# Editing a nanobody against Sphingobacterium MepB

The target is the MepB protein from Sphingobacterium: MIKELKQLGEILSKNITNLTEDKDCAGYFGFNFQLDQRNIKFRKAKITPTKVGQFVTLWKRDAQGQTTAFTADDAIDYYIIAAEQEPHAGLFVFPKQVLIDRQILTTAQKEGKRGFRVYPDWSITQNKQATQSKNWQGQYFIDLRIPTQEIKEKLTAILQMS

The starting nanobody, numbered sequentially along its chain: EVQLVESGGGLVQPGGSLRLSCAASGRTSSITEMAWYRQAPGKGRELVAGITDYDDTNYADSVKGRFTISRDNAKNTLYLQMNSLRPEDTAVYYCVAFVPVPTSPYTPYSKYIKYWGQGTLVTVSS

In silico complex, binder last:
């Protein structure tokens, strides 16, 4: 089990269940699991050398075998994107509705994206569009280097746990 | 190892167009991003455009709308279409390939080895 999944279960004192690997996205460390009855899709983003932030793929195969964005109708409650850049580490915990609102997930009105860029708190953005993305993403970003109790409080709030 | 050979440079009038090519050979399957850098006389190297193996592109502000980066994976070739050229575009253009340095099977790449071509001169002059 990768360290981020182990850490999530430990911090929340909850079992990770129904853990499966998404082998189609192995390069982005894809996993699917349940946490306290919530369906979660997990990925780790990658650093790319010429552009600030990190890139993550987020796609599935359609009935014809072609890659396509995930959809608003998929049975996934949260998308968790890990980002690491030594010594920094963090998690984006995105509720489905946030990715719908940002047109990352496919809806009836618009096709979503098969990948997108995330901007951890430590990324320094220099253009307006990247800064706007960093700002809305930051509401769902958890720095894993802060005290464990603070991480737990932020996770509990985003995941709407009691 | 990766080897890069640029071509397509030359002399062109302002407002003209050129297409640069960069042929990659060697361990090309390890490349996750390629880019064009340029170096004008007396200046440092600057990023012009980059493209990832997932076709995520990046352009310097000075070339947006005029230059287009693309790649042909079957031929391991990187292209830079340069339109509406100006005298300030005069530089040696370098092809660069980025190969990640793996640190662990569970950790995303954080460092890259750069492989540089020898450069191709573009002169924009009346």
């Amino acid at each position: 089990m990768i360290k981020e999944l182990k850490q999530l279960g430990e911090i929340l004192s909850k079992n990770i269940t129904n853990l499966t690997e998404d082998k189609d996205c192995a390069g982005y460390f894809g996993f699917n699991f349940q946490l306290d009855q919530r369906n979660i899709k997990f990925r780790k983003a990658k650093i790319t050398p010429t552009k600030v932030g990190q890139f993550v793929t987020l796609w599935k195969r359609d009935a014809q075998g072609q890659t396509t964005a995930f959809t608003a109708d998929d049975a996934i409650d949260y998308y968790i994107i890990a980002a690491e850049q030594e010594p920094h580490a963090g998690l984006f915990v995105f509720p489905k509705q946030v990715l719908i609102d940002r047109q990352i997930l496919t809806t009836a009105q618009k096709e979503g994206k098969r990948g997108f860029r995330v901007y951890p708190d430590w990324s320094i953005t220099q253009n307006k569009q990247a800064t706007q993305s960093k700002n809305w993403q930051g509401q769902y970003f958890i720095d894993l280097r802060i005290p464990t109790q603070e991480i737990k409080e932020k996770l509990t709030a985003i995941l709407q746990m009691s | 190892e990766v080897q890069l050979v640029e071509s397509g440079g030359g002399l062109v009038q302002p407002g003209g167009s050129l297409r640069l090519s960069c042929a990659a050979s060697g361990r090309t399957s390890s490349i996750t991003e390629m880019a064009w850098y340029r170096q004008a006389p007396g200046k440092g190297r600057e990023l012009v455009a980059g493209i990832t193996d997932y076709d995520d592109t990046n352009y310097a502000d000075s070339v947006k709308g005029r230059f287009t980066i693309s790649r042909d994976n079957a031929k391991n070739t990187l292209y830079l279409q340069m339109n509406s050229l100006r005298p300030e575009d005069t530089a040696v253009y370098y092809c660069v390939a980025f190969v990640p340095v793996p640190t662990s099977p569970y950790t995303p790449y954080s460092k890259y080895i750069k492989y540089w071509g020898q450069g191709t001169l573009v002169t924009v002059s009346s």

All structures and effects described here are computed predictions, and none has been checked by experiment.

## The CDR loops along target residues 46 to 51

The first candidate is Y109->S + Y112->R, both in CDR3. Y109 only grazes target K46 and I47, while Y112 rests against target I47 and P49 and hydrogen bonds to the I47 backbone. The pair is predicted to weaken binding severely. No reliable bound structure emerges, perhaps because two rings give way to polar side chains, and the starting design remains the current lead.

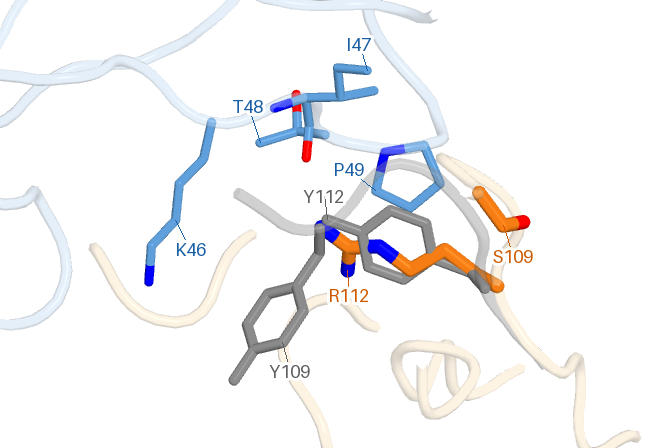
Y109->S + Y112->R overlaid on the earlier pose, with old side chains in gray, new ones in orange and target K46, I47, T48 and P49 in blue. Dashes in these pictures mark polar contacts in a single prediction; the discussion ignores those that don't recur across predictions.

Next is E33->H in CDR1, where the glutamate lies against target P49 and T50 and hydrogen bonds to T50. This is computed to be highly unfavorable. The binder cannot be placed with confidence; histidine may lack the geometry to meet T50 as a carboxylate does.

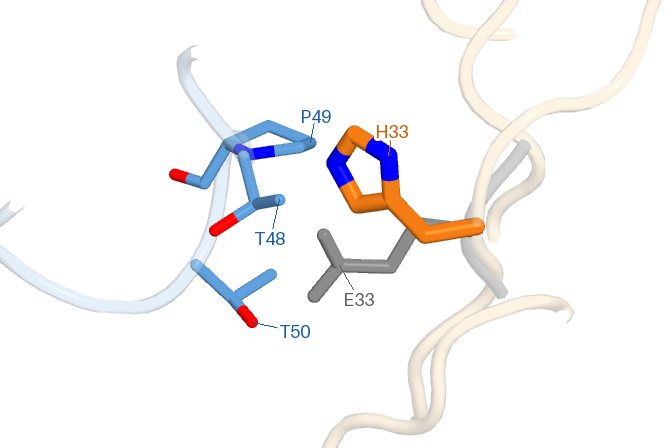
E33->H overlaid on the earlier pose, beside target T48, P49 and T50.

D56->Y + N58->W edits CDR2. D56 forms salt bridges with target K51 and R117, and N58 touches K51 and hydrogen bonds to the target T50 backbone. The candidate is expected to reduce affinity. Its pose is uncertain, but bulky neutral rings probably suit these charged and polar partners poorly.

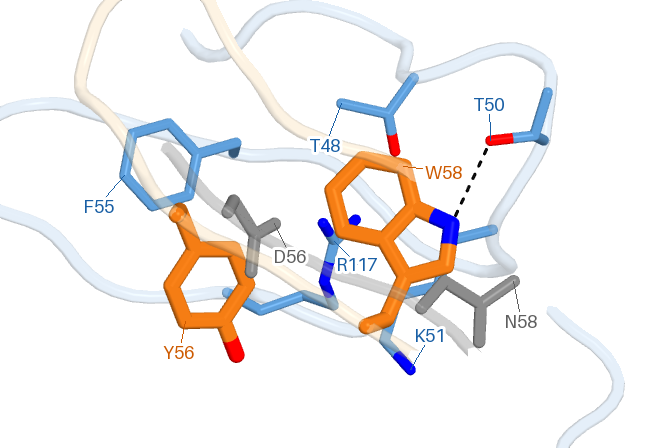
D56->Y + N58->W near target T50, K51, F55 and R117.

Y112->F removes the hydroxyl from the tyrosine on target I47 and P49. Predicted binding is about the same, and the edit is not kept. F112 still touches both residues but loses the hydrogen bond, which suggests that this bond contributes little.

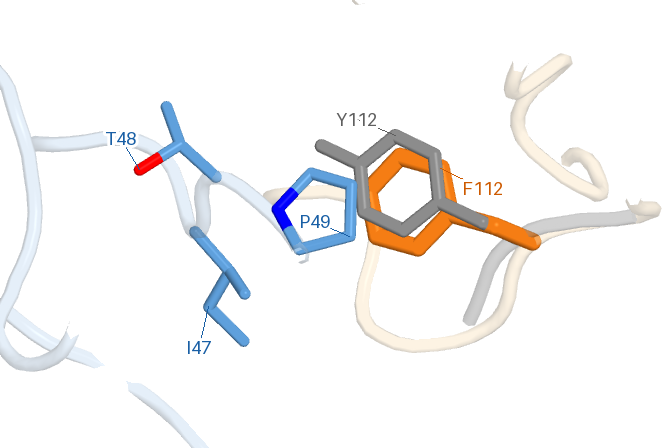
Y112->F beside target I47, T48 and P49.

F98->V changes the CDR3 ring that covers target P49 and T50. It is expected to hurt badly. There is no dependable pose to inspect, but valine is plausibly too short to cover that loop.

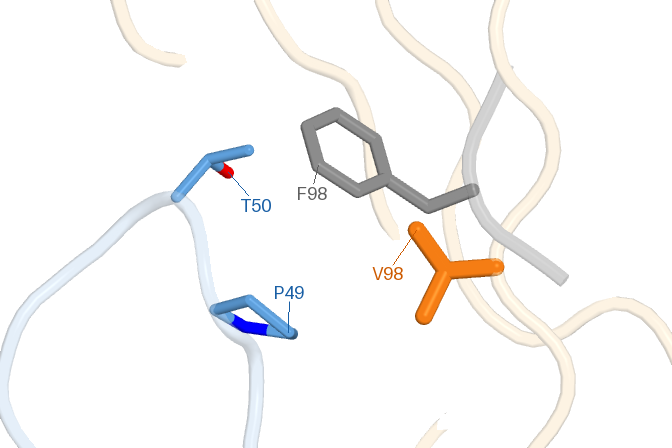
F98->V beside target P49 and T50.

E33->D + P108->V shortens the acid at target P49 and T50 and replaces a CDR3 proline that touches target F29, K44 and K46. The combination is computed to be roughly neutral, so the current lead stands. D33 keeps the glutamate's contacts and adds a hydrogen bond to the T50 backbone, while V108 merely brushes F29. Binder D53 gains a salt bridge to target K46, but binder D56 loses its bridge to K51, and framework L47 leaves target T50. These gains and losses may cancel.

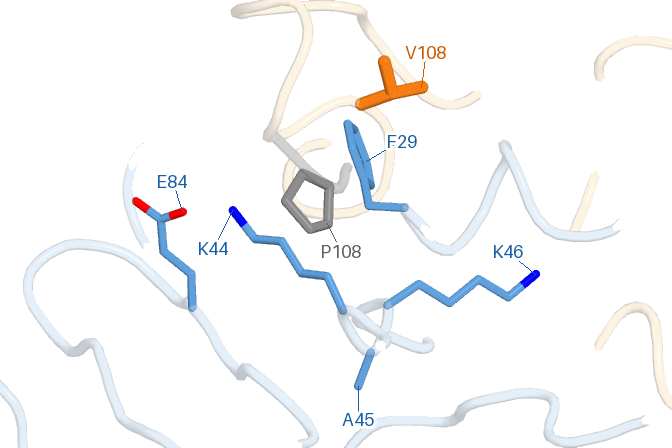
P108->V among target F29, K44, K46 and E84.

Y112->M puts a flexible hydrophobic chain in place of the ring on target I47 and P49. This candidate is predicted to bind far more weakly, and it has no trustworthy pose. Since phenylalanine is tolerated, the position seems to need a flat aromatic face, a common partner for proline.

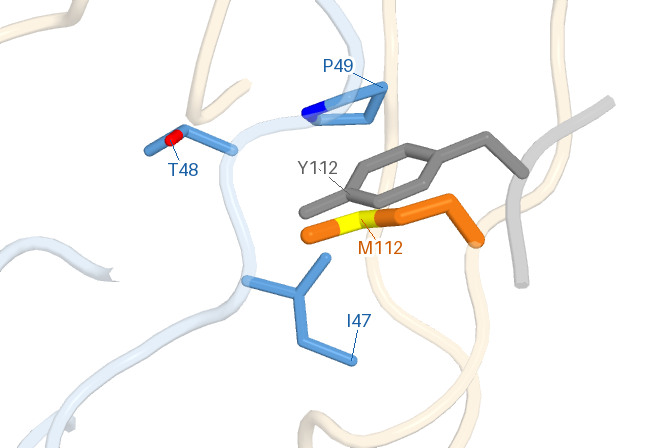
Y112->M beside target I47, T48 and P49.

## The target's F55 patch and P49 loop

Y54->R replaces a CDR2 ring lying on the target strand residues F55 and T57. The edit is expected to reduce affinity sharply. The new contacts cannot be established, but arginine may cover F55 poorly and could be repelled by nearby target R114.

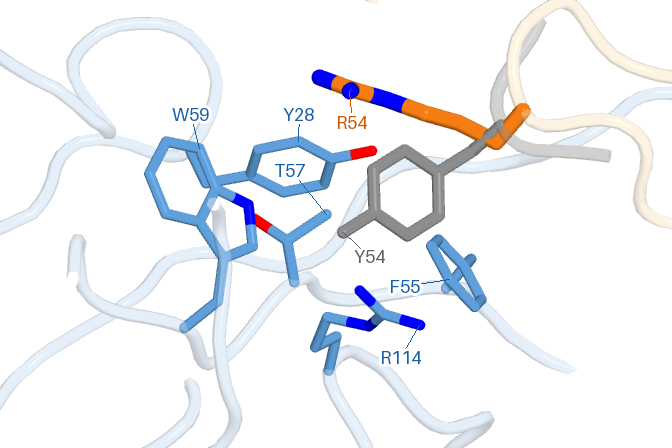
Y54->R near target F55, T57, W59 and R114.

F98->T + P105->T alters the ring over target P49 and T50 along with a proline that hardly reaches target F29. Together they are computed to be very unfavorable, with no convincing bound arrangement. The valine result makes loss of the F98 ring the likelier cause, though this pair cannot separate the two edits.

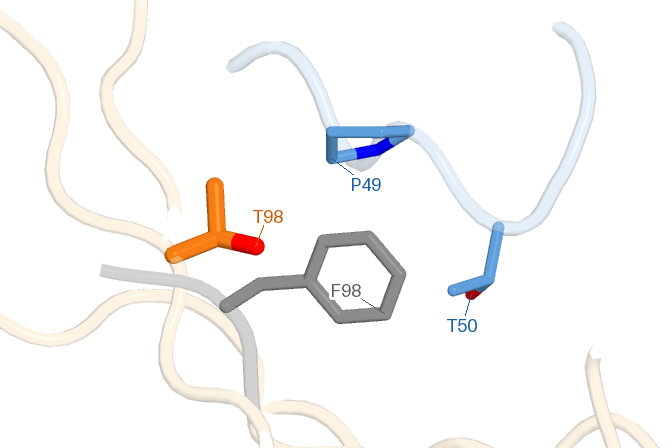
F98->T next to target P49 and T50.

Y54->F + Y112->W exchanges two tyrosines for other aromatics, the first on target F55 and T57, the second on target I47 and P49. The pair is predicted to strengthen binding and becomes the current lead. F54 contacts F55, and W112 covers I47 and P49 without the old hydrogen bond. Binder Y106 picks up target F29, while binder P108 trades F29 for target E84. The broader indole may fit the loop better, but neither edit is tried alone, so the credit stays with the pair.

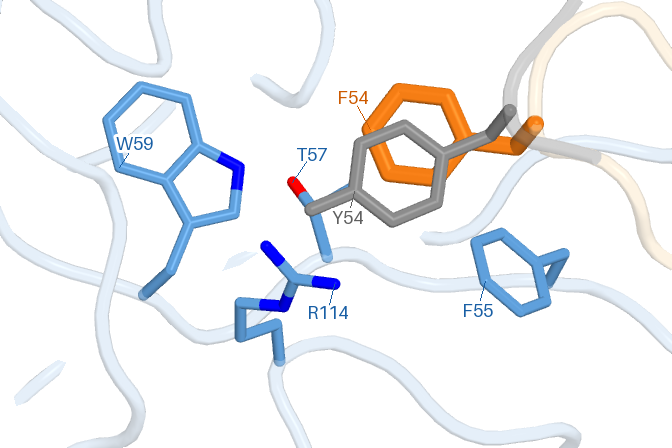
Y54->F near target F55, T57, W59 and R114.

F98->T now comes by itself, again replacing the ring on target P49 and T50. It is expected to hurt greatly. No reliable pose is found, and the parallel with valine suggests that small branched side chains cannot supply the packing needed here, whether polar or not.

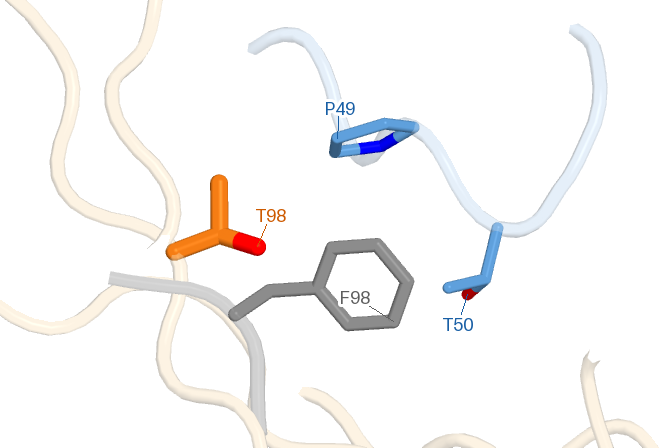
F98->T with target P49 and T50.

E33->V + Y106->G removes the acid that hydrogen bonds to target T50 and a CDR3 tyrosine that touches target I2 and F29 and makes a backbone hydrogen bond to target K44. The candidate is predicted to bind much more weakly. Its placement is unresolved. The missing carboxylate, the missing ring and the added flexibility of glycine could each contribute.

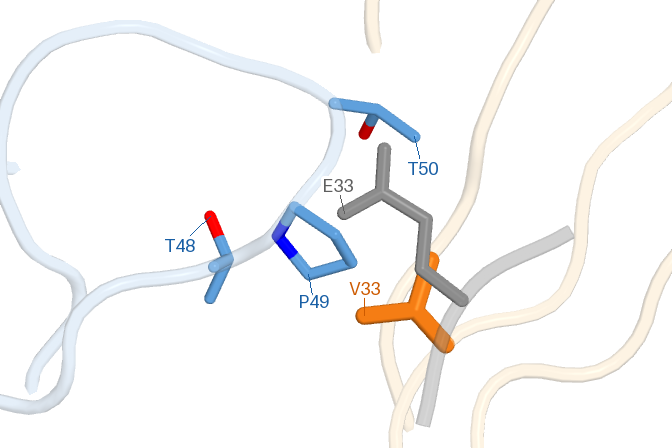
E33->V beside target T48, P49 and T50.

## CDR2 and CDR3 on the target's strands and loops

In T52->I + D56->E, the threonine touches target T48 and the aspartate pairs with target K51 and R117. These edits are expected to enhance affinity, and both enter the current lead. I52 and E56 keep those contacts, and each also reaches target F55. Binder F54 moves from F55 to target W59 and R114, and binder D53 gains a hydrogen bond to target Y28. The likely benefit is fuller packing around F55 with the salt bridges intact, although each edit's share is unknown.

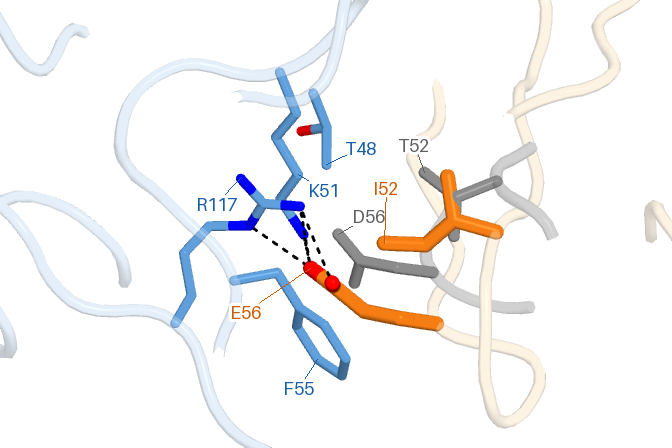
T52->I + D56->E among target T48, K51, F55 and R117.

I113->Y changes a CDR3 residue with no consistent target contact. Expected affinity is essentially unchanged, and I113 stays. The tyrosine finds no lasting partner either, which probably explains the indifference.

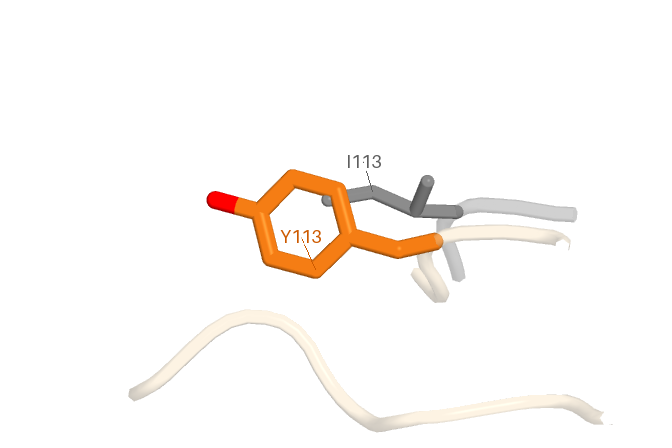
I113->Y, with no target residue close enough to draw.

P108->V returns as a single edit, with the proline now against target K44 and E84. It is predicted to weaken binding. Valine retains E84 but loses K44, and it may also hold the loop less firmly. The earlier neutral result involves E33->D and a different lead, either of which could mask this cost.

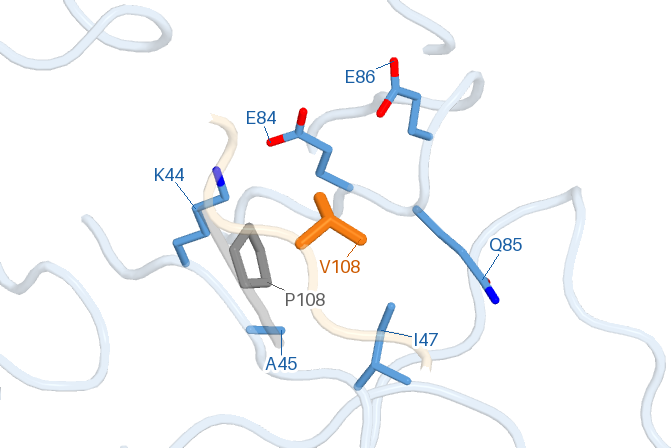
P108->V near target K44, A45, I47 and E84.

D53->E lengthens the CDR2 acid that hydrogen bonds to target Y28. The edit is computed to be favorable and joins the current lead. E53 preserves that bond and also lies against target Y28 and F55, so the extra methylene appears to add packing without sacrificing the polar contact.

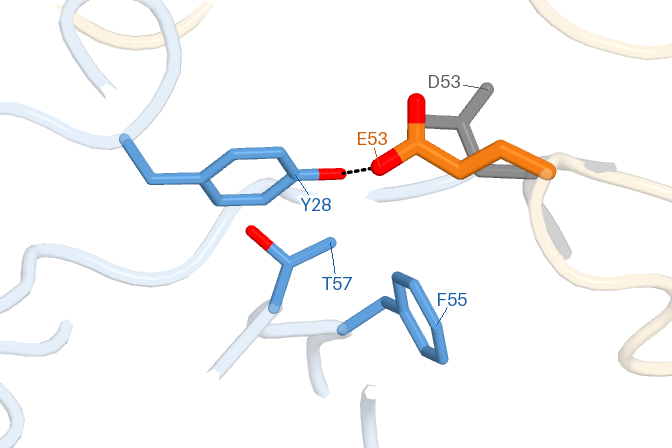
D53->E beside target Y28, F55 and T57.

E56->P + F98->H replaces the acid that bridges target K51 and R117 and touches F55, together with the ring on target P49 and T50. This is expected to reduce affinity steeply and is not kept. The pose shifts: P56 scarcely reaches K51, and H98 retains only P49. Binder D55 picks up target F55, and binder T57 makes new contacts with target T50 and K51. Meanwhile, binder N58 loses its packing against K51, and binder Y106 leaves target I2 and F29. The lost salt bridges, proline's backbone constraint and a more polar ring may all play a part.

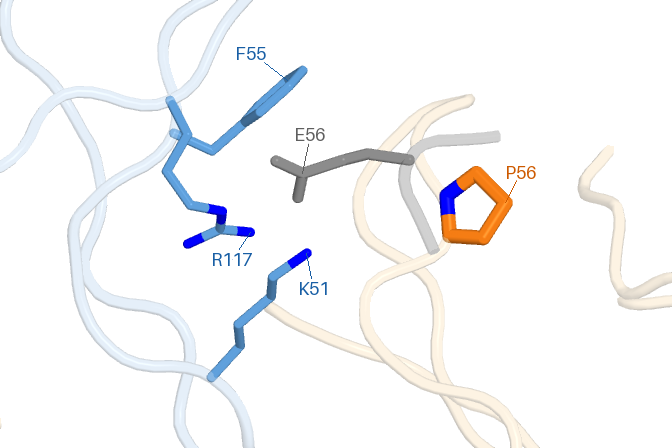
E56->P near target K51, F55 and R117.

## The whole interface

The best design carries T52->I + D53->E + Y54->F + D56->E + Y112->W. It is predicted to bind far more tightly than the starting nanobody, with a confidently modelled interface.

Its sequence is: EVQLVESGGGLVQPGGSLRLSCAASGRTSSITEMAWYRQAPGKGRELVAGIIEFDETNYADSVKGRFTISRDNAKNTLYLQMNSLRPEDTAVYYCVAFVPVPTSPYTPYSKWIKYWGQGTLVTVSS

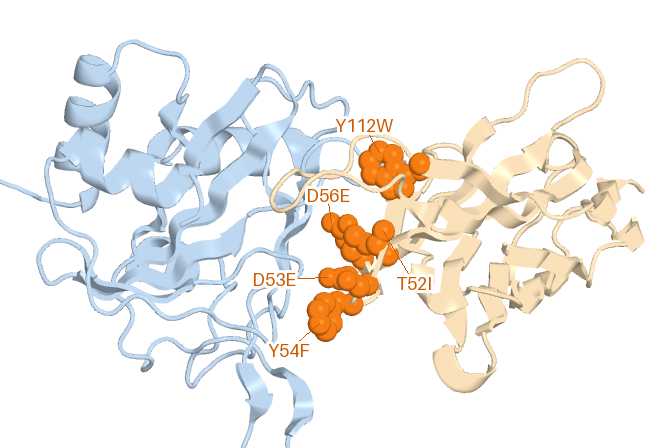
The final complex, with the target in pale blue, the binder in pale orange and side chains that differ from the start as orange spheres.

The predictions favor a binder that surrounds the target loop from I47 to K51. That means aromatic rings at binder positions 98 and 112 against target P49, with an acid at 33 hydrogen bonding to target T50. Binder N58 also bonds to T50, though it is never edited alone.

Around target F55, the favored CDR2 combines hydrophobic I52 and aromatic F54 with glutamates at 53 and 56. These longer acids add packing while keeping their polar partners, target Y28 for E53 and target K51 and R117 for E56. In CDR3, the predictions support keeping P108 against target K44 and E84 and, less directly, Y106 on target I2 and F29.

The choices to avoid, judging by single edits, are small branched residues at binder position 98, methionine at 112, histidine at 33, arginine at 54 and valine at 108. Both paired edits that remove the acid at 56 are also computed to be unfavorable. Overall, the predictions favor keeping the rings and charges already at the interface while adjusting their size and reach.